Target, a cytochrome P450 4C1-like protein from Cynipoidea (possibly a single domain): IENDIVKRKPTLQLLLELSDNGDKLTDQDLREQVLTLLFGGSDTTARTIEFLFLMLAQHPEIQDRVYEELFNIYGVDDPGKNPVKSDDLQNLQYLERVIKETMRLFPAVPIIAREVTEDLEIDGYTIPKGCAVAASIIVLHRDEKYWPDPLKFDPDRFLPDEIHKRHPLAYMPFLIGSRDCIGRVYALMSIKVIAATFLRKYILKKDKITPIKDMKLKPDVLLKLAEPSTFRLEKRVK

Starting design, a 74-residue minibinder: MPRFAGPLIVIYPGDTGRLYDPDNPAPYRVLRYDPDTDRYHPDTDITDDILRVRYDPDDGSIEIYYRGQLIFSR

Modelled complex:
């Protein structure tokens, strides 16, 4: 378990090294480096960060509030000189709510489906052998019973008072498995570090807003956009 | 098995839907978990404009739409 965590630190270090080179980058170079970071790996973390950055680019007021949180902790410090530390992560509460809302609307694994290999009894209903049963996490996360106005991007859904009103299994952003507890903590930590490092240095901008209901999604193994996003990065001026 | 709090979409290949409900065969059913009763029920509140499942029996492909948006294809 410790070796798996240590092996993932070099990826985070690479992202910090790219951040240090930002002062010498053109706008085209900045775009190319962001694409490399977002798509250089094929894991669920990269997919979630892609949607996170798209949501922040489309909601500048939310992005500004995330930056206020980061500024209160780090000021204008260079993230390469004063990196995000594990002890800082508990203070990134608003960023965490923004990440959770991103994973609600765009879960990295949107559907789990299984073939029924023998007749299955569920509460008096028999599902015959040969059927497929699909548990759609993306539909669960958009169910009006649990999520009023489900396509509104609203990080306040994850304030403690709001969480307690909701059925605990209405939110399932991570796969169920033997490493669920440690894997969920590590995934959220990784997303926070990457997002905080980038947002301390860059502003995400998008000229044309695509409402969530109009987004073209490609739900292969992992959820992604069917067409590349058109947002861009601007380097923050102190 | 833990309950899934969202809709379970049951897709019936060929004529297996007639075995499940011979008077009303359909290519899929939606079962929804009700936390108040801790039971699954047929979901009569989801309409086709909210959730639509398309199944092609010729190649076995499945498409799921939420409010007109394609959210799953295999």
């Amino acid at each position: 378990i410790e070796n798996d965590i240590v092996k993932r630190k070099p990826t985070l270090q690479l992202l910090l090294e790219l951040s240090d080179n930002g002062d010498k980058l053109t706008d085209q170079d900045l775009r190319e480096q962001v694409l490399t970071l977002l798509f250089g790996g094929s894991d669920t973390t990269a997919r979630t960060i892609e949607f996170l950055f798209l949501m922040l680019a489309q909601h500048p007021e939310i992005q500004d509030r995330v930056y206020e949180e980061l500024f209160n902790i780090y000021g204008v410090d260079d993230p390469g000189k004063n990196p995000v530390k594990s002890d800082d992560l508990q203070n990134l509460q608003y960023l965490e709510r923004v990440i959770k809302e991103t994973m609600r609307l765009f879960p990295a694994v949107p559907i789990i489906a299984r073939e029924v290999t023998e007749d299955l009894e569920i509460d008096g209903y028999t599902i015959p052998k040969g059927c497929a049963v699909a548990a759609s996490i993306i539909v669960l996360h958009r169910d009006e019973k649990y999520w009023p106005d489900p396509l509104k991007f609203d990080p306040d859904r994850f304030l403690p008072d709001e969480i307690h009103k909701r059925h605990p299994l209405a939110y399932m952003p991570f796969l169920i498995g033997s490493r669920d507890c440690i894997g969920r903590v590590y995934a959220l930590m990784s997303i926070k570090v990457i997002a905080a490092t980038f947002l301390r240095k860059y502003i995400l901008k998008k000229d044309k807003i695509t409402p969530i209901k109009d987004m073209k999604l490609k739900p292969d193994v992992l959820l992604k956009l069917a067409e590349p996003s058109t947002f861009r990065l601007e380097k923050r001026v102190k | 098995m833990p309950r899934f709090a969202g809709p379970l979409i049951v897709i019936y290949p060929g004529d297996t839907g007639r075995l499940y409900d011979p008077d009303n065969p359909a290519p899929y059913r939606v079962l929804r978990y009700d936390p108040d009763t801790d039971r699954y029920h047929p979901d009569t509140d989801i309409t086709d404009d909210i959730l639509r499942v398309r199944y092609d029996p010729d190649d076995g492909s499945i498409e799921i739409y939420y409010r007109g948006q394609l959210i799953f294809s295999r």

The site centred on target strand G130 to S136, which paired with the binder's first strand through backbone hydrogen bonds from binder I9 to A134 and from binder I11 to A132. On one side, the binder's third strand lay against target I122, D123 and Y125. Its N-terminal loop reached target L140, Y146, L169 and M172, while its last two strands met target I111 and helical residues I138, V139 and R142. All structures and outcomes here are computed predictions that have not been tested by experiment.

Each mutant was built on the template, meaning the best design up to that point, and compared with it. Substitutions always refer to the binder.

Given Y20->D/Y66->W, predicted binding stayed about level. Loop residue Y20 had only grazed the target, and aspartate made no steady contact. In the fifth strand, tryptophan gave up the hydrogen bond from Y66 to the backbone of target R142 but lay against V139, R142 and L151. The added nonpolar contact may have offset the lost bond. The starting design remained the template.

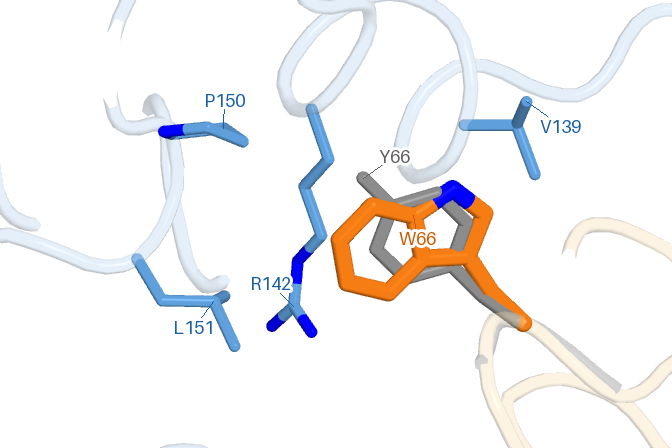
Y66->W beside target V139, R142, P150 and L151, with the old side chain gray, the new one orange and target residues blue. In every panel, a dashed line is a polar contact in that particular model; the text follows the consensus of the predictions, so the two can differ.

Applied to the template, L8->P/P35->R strongly disfavored binding in the model. No reliable bound arrangement emerged, so the new contacts could not be read. L8 had rested on target V133 and A135, and P35 on K145 and H167. Proline lacks an amide hydrogen and fits poorly within a strand, so it may have disrupted the pairing, although arginine near target K145 could also have hurt.

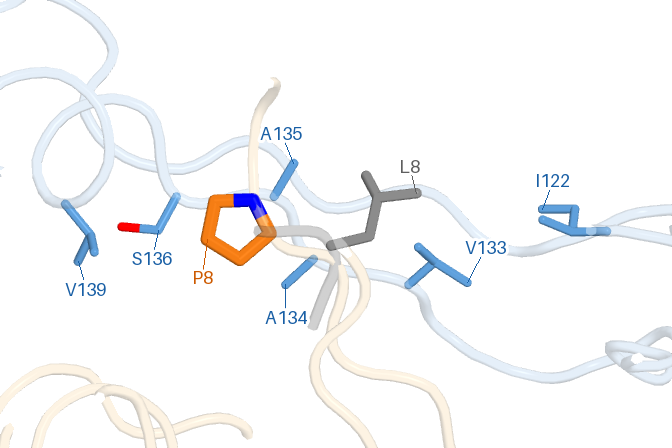
L8->P with target I122, V133 to S136 and V139.

The L8->I/I11->T/L70->Y/F72->W mutant was predicted to have lower affinity. In the first strand, I8 largely lost leucine's contacts, while T11 kept the backbone pairing with target A132 and added a hydrogen bond to it. In the sixth strand, Y70 reached target P219, and W72 touched A113 as well as I111. These gains did not translate into a benefit, and no single cause could be picked out.

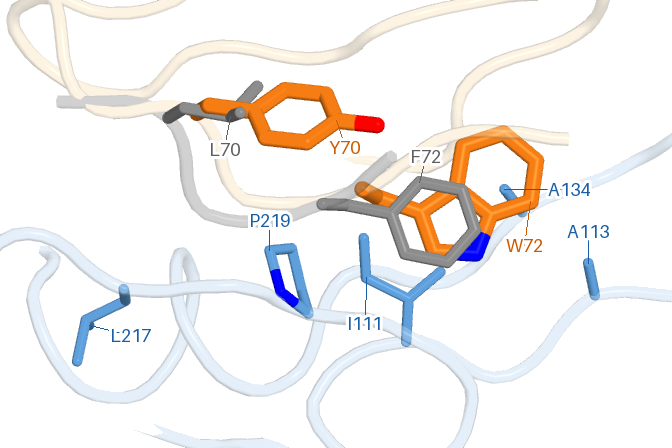
F72->W and L70->Y near target I111, A113, L217 and P219.

Under A5->P/P7->L/Y20->D/R29->Q, predicted binding was better, and this mutant became the template. P5 kept alanine's backbone hydrogen bond to target Y146 and extended its packing from Y146 and L169 to L140 and H167. Binder P2 also settled on L169, though Y66 lost its bond to R142. L7 lay on target V139 as proline had, while D20 and Q29 made no steady contact. Proline plausibly stiffened the loop and filled a largely nonpolar patch, and leucine may have suited the strand better, but neither was tested alone.

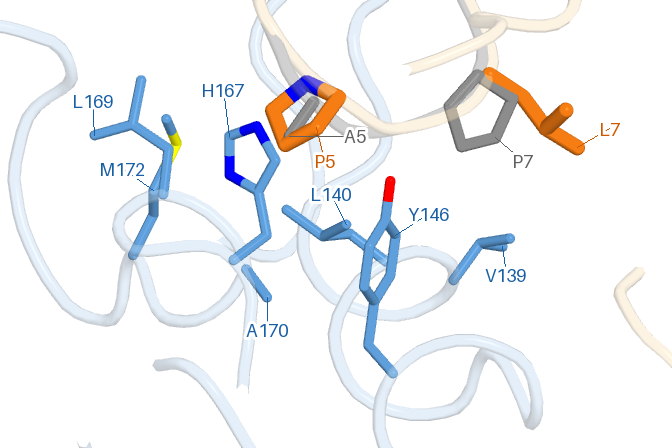
A5->P and P7->L among target V139, L140, Y146, H167, L169 and M172.

With Y40->D/Q69->M, computed binding dropped. D40, in the third strand, kept tyrosine's contact with target I122 and its backbone bond to D123, but placed a negative charge close to that aspartate. In the sixth strand, Q69 had hydrogen-bonded to target R142 and the backbones of I212 and M215. Methionine replaced this network with nonpolar contact to I138 and L217. Both charge repulsion and the missing bonds were plausible costs.

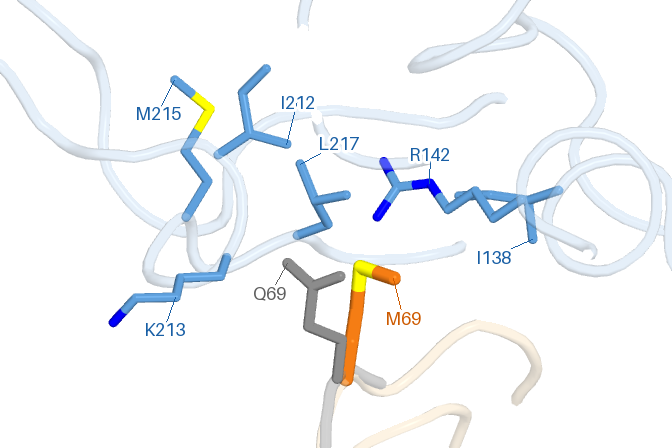
Q69->M with target I138, R142, I212, M215 and L217.

Introducing R3->I/G6->A was predicted to disfavor binding. Isoleucine could not replace the salt bridge from R3 to target D123 and found no steady partner. A6 pressed on target L140, which glycine had only brushed, but binder F4 lost A135 and S136, and P2 lost L169. Besides losing a charge pair, the N-terminal loop appeared to have shifted.

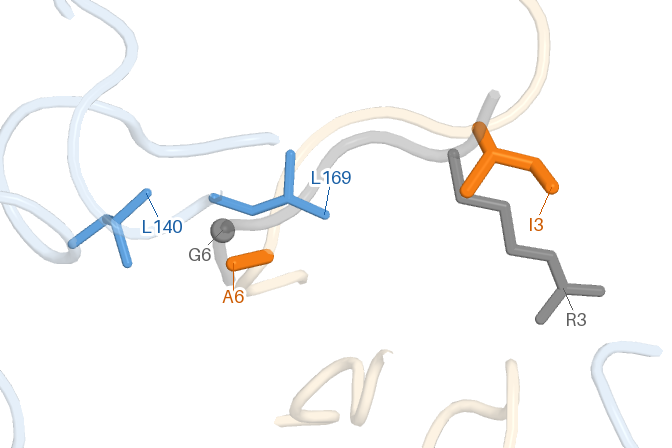
R3->I and G6->A with target L140 and L169, the old binder overlaid on the new pose.

The R39->K/S73->E mutant was roughly affinity-neutral in the model. K39 still lay against target D123 and kept a positive charge there, but lacked arginine's hydrogen bond to its backbone. Near the C-terminus, E73 lost the backbone bond from serine to target P219 and only skimmed K218 to D220. Neither bond seemed essential, and the template was kept.

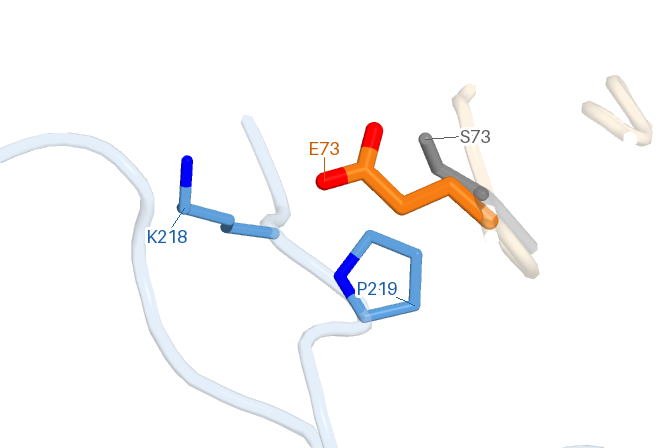
S73->E next to target K218 and P219.

Under Y40->F/G68->N/Q69->Y/I71->F, modelled binding was worse. F40 preserved tyrosine's contacts, and loop position 68 stayed clear of the target. F71 added target V139 to the I111 and I138 contacts of isoleucine, while neighbouring binder F72 lost I111. Y69 made only glancing contact with target R142 and none of glutamine's hydrogen bonds, again pointing to that network as a likely loss.

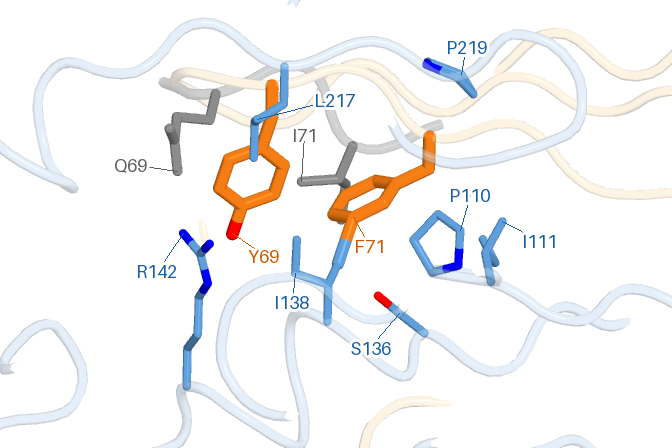
I71->F and Q69->Y among target I111, I138, R142, L217 and P219.

Given P5->S/G6->A, predicted binding fell. Serine retained only target L169, giving up L140, H167 and both the packing and the backbone bond at Y146. A6 touched target A135 and L140, and binder L7 gained a backbone bond to S136, but F4 and P2 again lost contacts. The small polar serine probably covered this patch poorly, and alanine at position 6 may have displaced the loop.

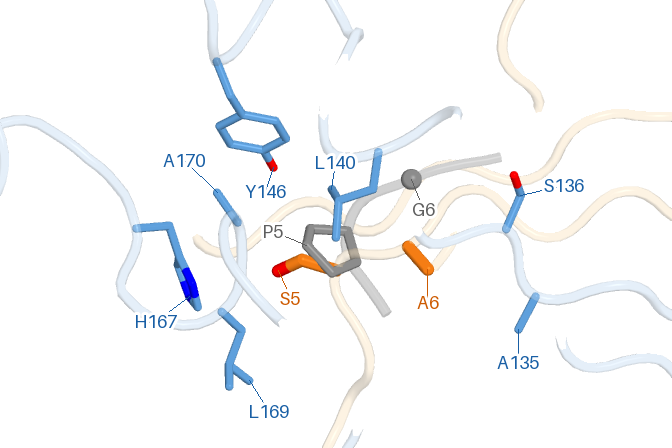
P5->S and G6->A with target A135, L140, Y146, H167 and L169.

On the template, P2->R/L8->I was predicted to be about binding-neutral and was not carried forward. R2 had only a slight hold on target L169, and I8 again lost the packing on V133 and A135. Binder M1 picked up target H167. Leucine's exact fit thus seemed dispensable, making L8->I a less likely cause of the earlier decline that included it.

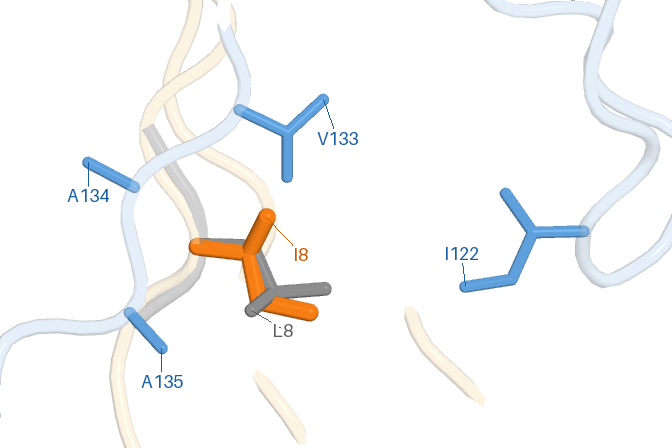
L8->I beside target I122, V133, A134 and A135.

The P13->L/L19->W/Y33->V/Y66->F mutant lowered the computed affinity. Just past the first strand, L13 touched target A132 in place of proline's G130 and C131. W19 lost leucine's contact with target Y125, and V33 lost the faint contacts of tyrosine. F66 kept target V139 and added R142. The losses in the loop carrying positions 13 and 19 offered a plausible explanation, though not an isolated one.

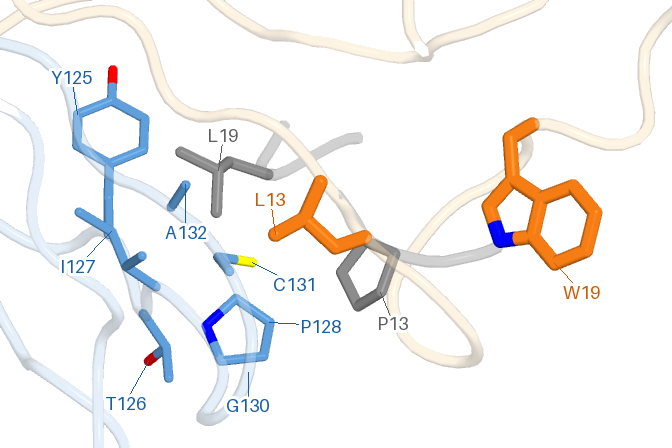
P13->L and L19->W along target Y125 to P128 and G130 to A132.

With L19->F/Y40->W, binding was expected to be worse. Like tryptophan before it, phenylalanine at position 19 failed to hold target Y125, suggesting that aromatic rings fit there less well than leucine. W40 kept the contacts with target I122 and D123, but the N-terminal loop rearranged, with P2, F4 and P5 each losing some packing while M1 and P5 gained contacts elsewhere.

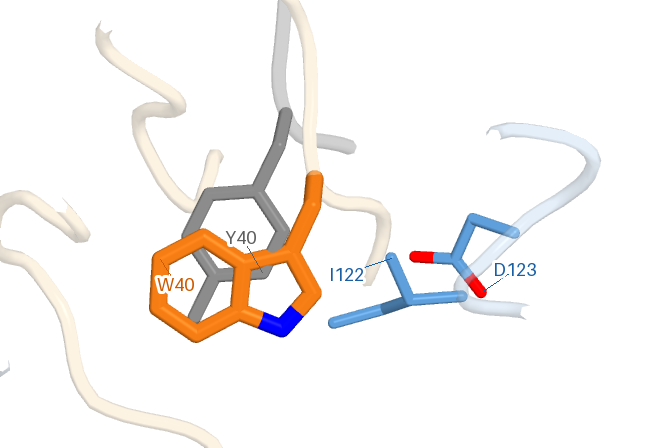
Y40->W against target I122 and D123.

Given V10->A/I11->E/P42->Q/Q69->N, predicted binding dropped sharply. A10 still touched target I127 but no longer reached C131. E11 kept the strand pairing, and Q42 added a backbone bond to target Y125 while preserving proline's packing there. N69 lost the whole glutamine network, probably because the same amide on a shorter side chain could not reach. A less well filled first strand may have compounded that loss.

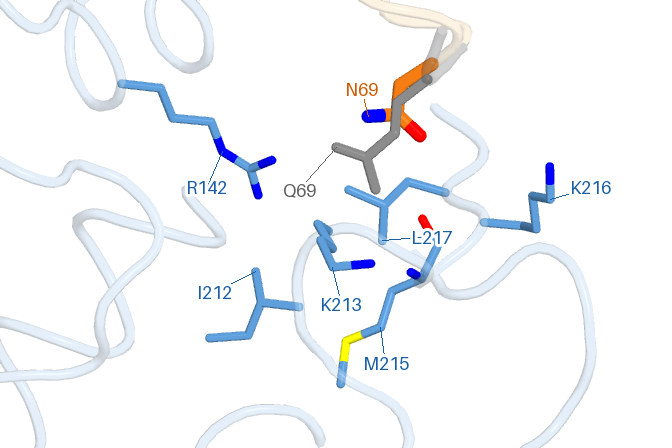
Q69->N with target R142, I212, M215, K216 and L217.

Applied together, R3->M/L7->V/Y12->A/F72->E heavily disfavored modelled binding. M3 lost the salt bridge to target D123, the shorter V7 fell away from V139, and A12 hardly reached C131, where tyrosine had rested. E72 still met target I111, but set a carboxylate against a nonpolar side chain. Binder Q69 also lost its bond to I212. The large decline probably reflected damage spread across the interface.

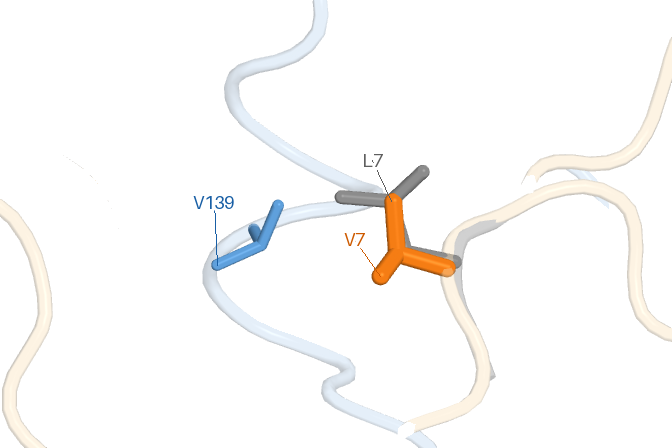
L7->V beside target V139.

The F4->W/R39->N mutant was affinity-reducing in the prediction. W4 kept phenylalanine's contacts with target A135, S136, L140 and M172 and added I137. N39 stayed against target D123 but had neither the positive charge nor the hydrogen bond. Binder Y40 also lost its bond to D123, and P13 left G130 and C131. Since lysine had been tolerated at position 39, charge or length may have mattered, or the larger ring may have nudged the binder.

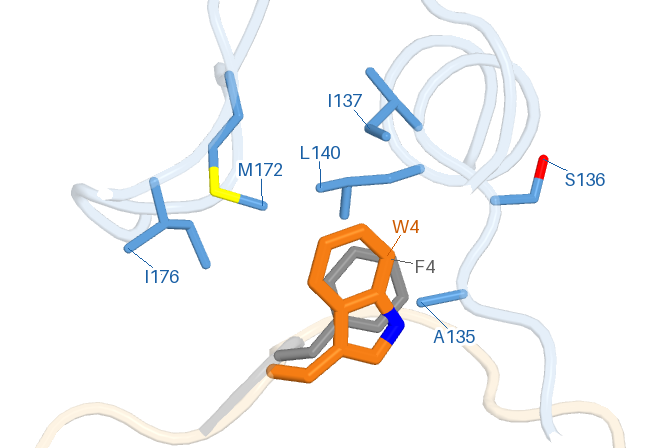
F4->W among target A135, S136, I137, L140, M172 and I176.

Under P35->V/S73->R, predicted binding was essentially unaffected, and the template stayed. Valine, like proline in this template, only brushed target H167. R73 lost the backbone bond to target P219, just as glutamate had. With either charge tolerated, position 73 appeared peripheral.

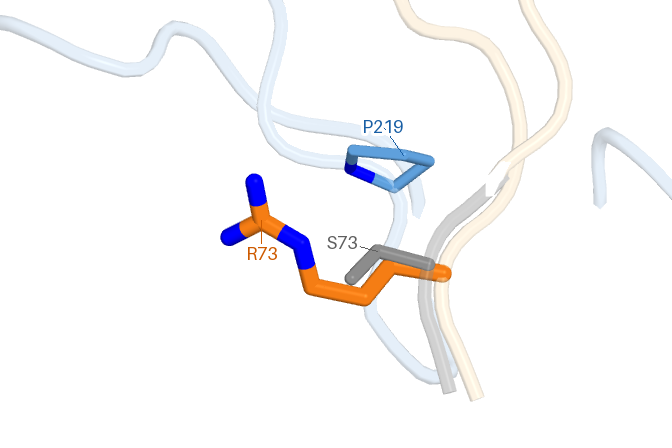
S73->R next to target P219.

Given Y66->N/R67->Y, predicted binding rose, and this mutant became the template. N66 kept tyrosine's contact with target V139 and added a hydrogen bond to R142. In the adjoining loop, R67 had no steady partner in the preceding template, whereas Y67 lay on target R142, P150 and L151. An aromatic ring suits both the flat face of arginine and nonpolar side chains, and the swap also removed a positive charge near R142. The two substitutions could not be credited separately.

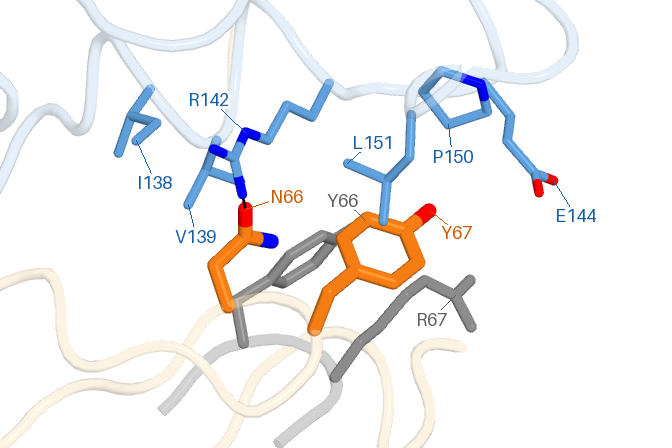
R67->Y and Y66->N with target V139, R142, E144, P150 and L151.

Applied to this template, L7->Q/L8->M/P42->E/L51->E disfavored binding in the model. Q7 stayed on target V139 and gained a backbone bond to S136, while M8 kept V133 but lost A135. E42 added a backbone bond to target Y125, and E51 lost leucine's slight contact with V139. Elsewhere, binder N66 lost its bond to R142 and R39 its bond to D123. Polar replacements around the nonpolar V139 may have cost more than the new bonds supplied.

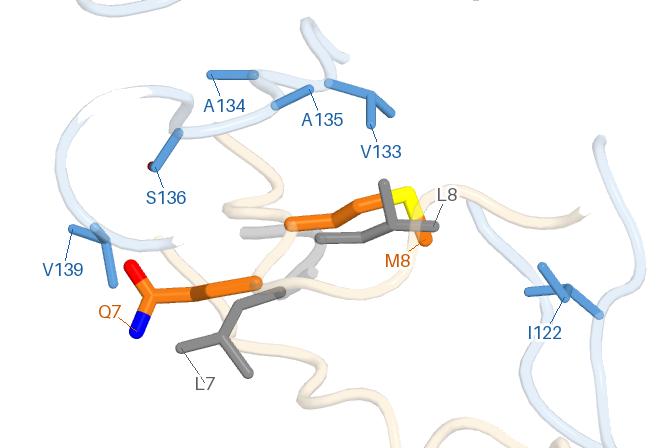
L7->Q and L8->M with target I122, V133 to S136 and V139.

The best design overall carried A5->P/P7->L/Y20->D/R29->Q/Y66->N/R67->Y. It was predicted to bind far better than the starting design, with a confidently modelled interface.

Final sequence: MPRFPGLLIVIYPGDTGRLDDPDNPAPYQVLRYDPDTDRYHPDTDITDDILRVRYDPDDGSIEIYNYGQLIFSR

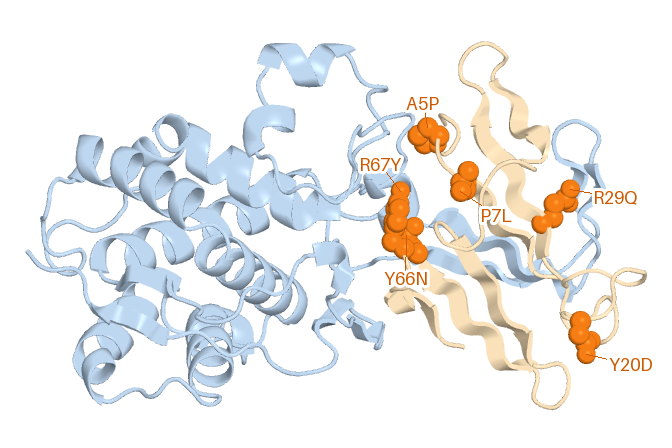
The whole final complex, with the target pale blue, the binder pale orange and side chains that differ from the start as orange spheres.

The predictions favored a binder whose first strand paired with target A132 and A134, with nonpolar side chains alongside: leucine at 7, leucine or isoleucine at 8 and valine at 10, followed by Y12 and P13 over target C131. In the N-terminal loop, they favored F4 and P5 on the patch around target L140, followed by glycine at 6. Target D123 was best served by arginine at 3, arginine or lysine at 39 and tyrosine at 40, while L19 and P42 were the preferred residues near Y125. Around target R142, the favored set was asparagine at 66, tyrosine at 67 and glutamine at 69, with nonpolar I71 and F72 covering I138 and I111. Binder positions 2, 20 and 73 appeared permissive.

The predictions argued against proline at 8, aromatic rings at 19, an acid beside target D123 or I111, shorter side chains at 7, 10 and 12, and any of the tested replacements for Q69. Since every mutant combined substitutions, these preferences were inferences, and the best supported were those that recurred, such as keeping Q69.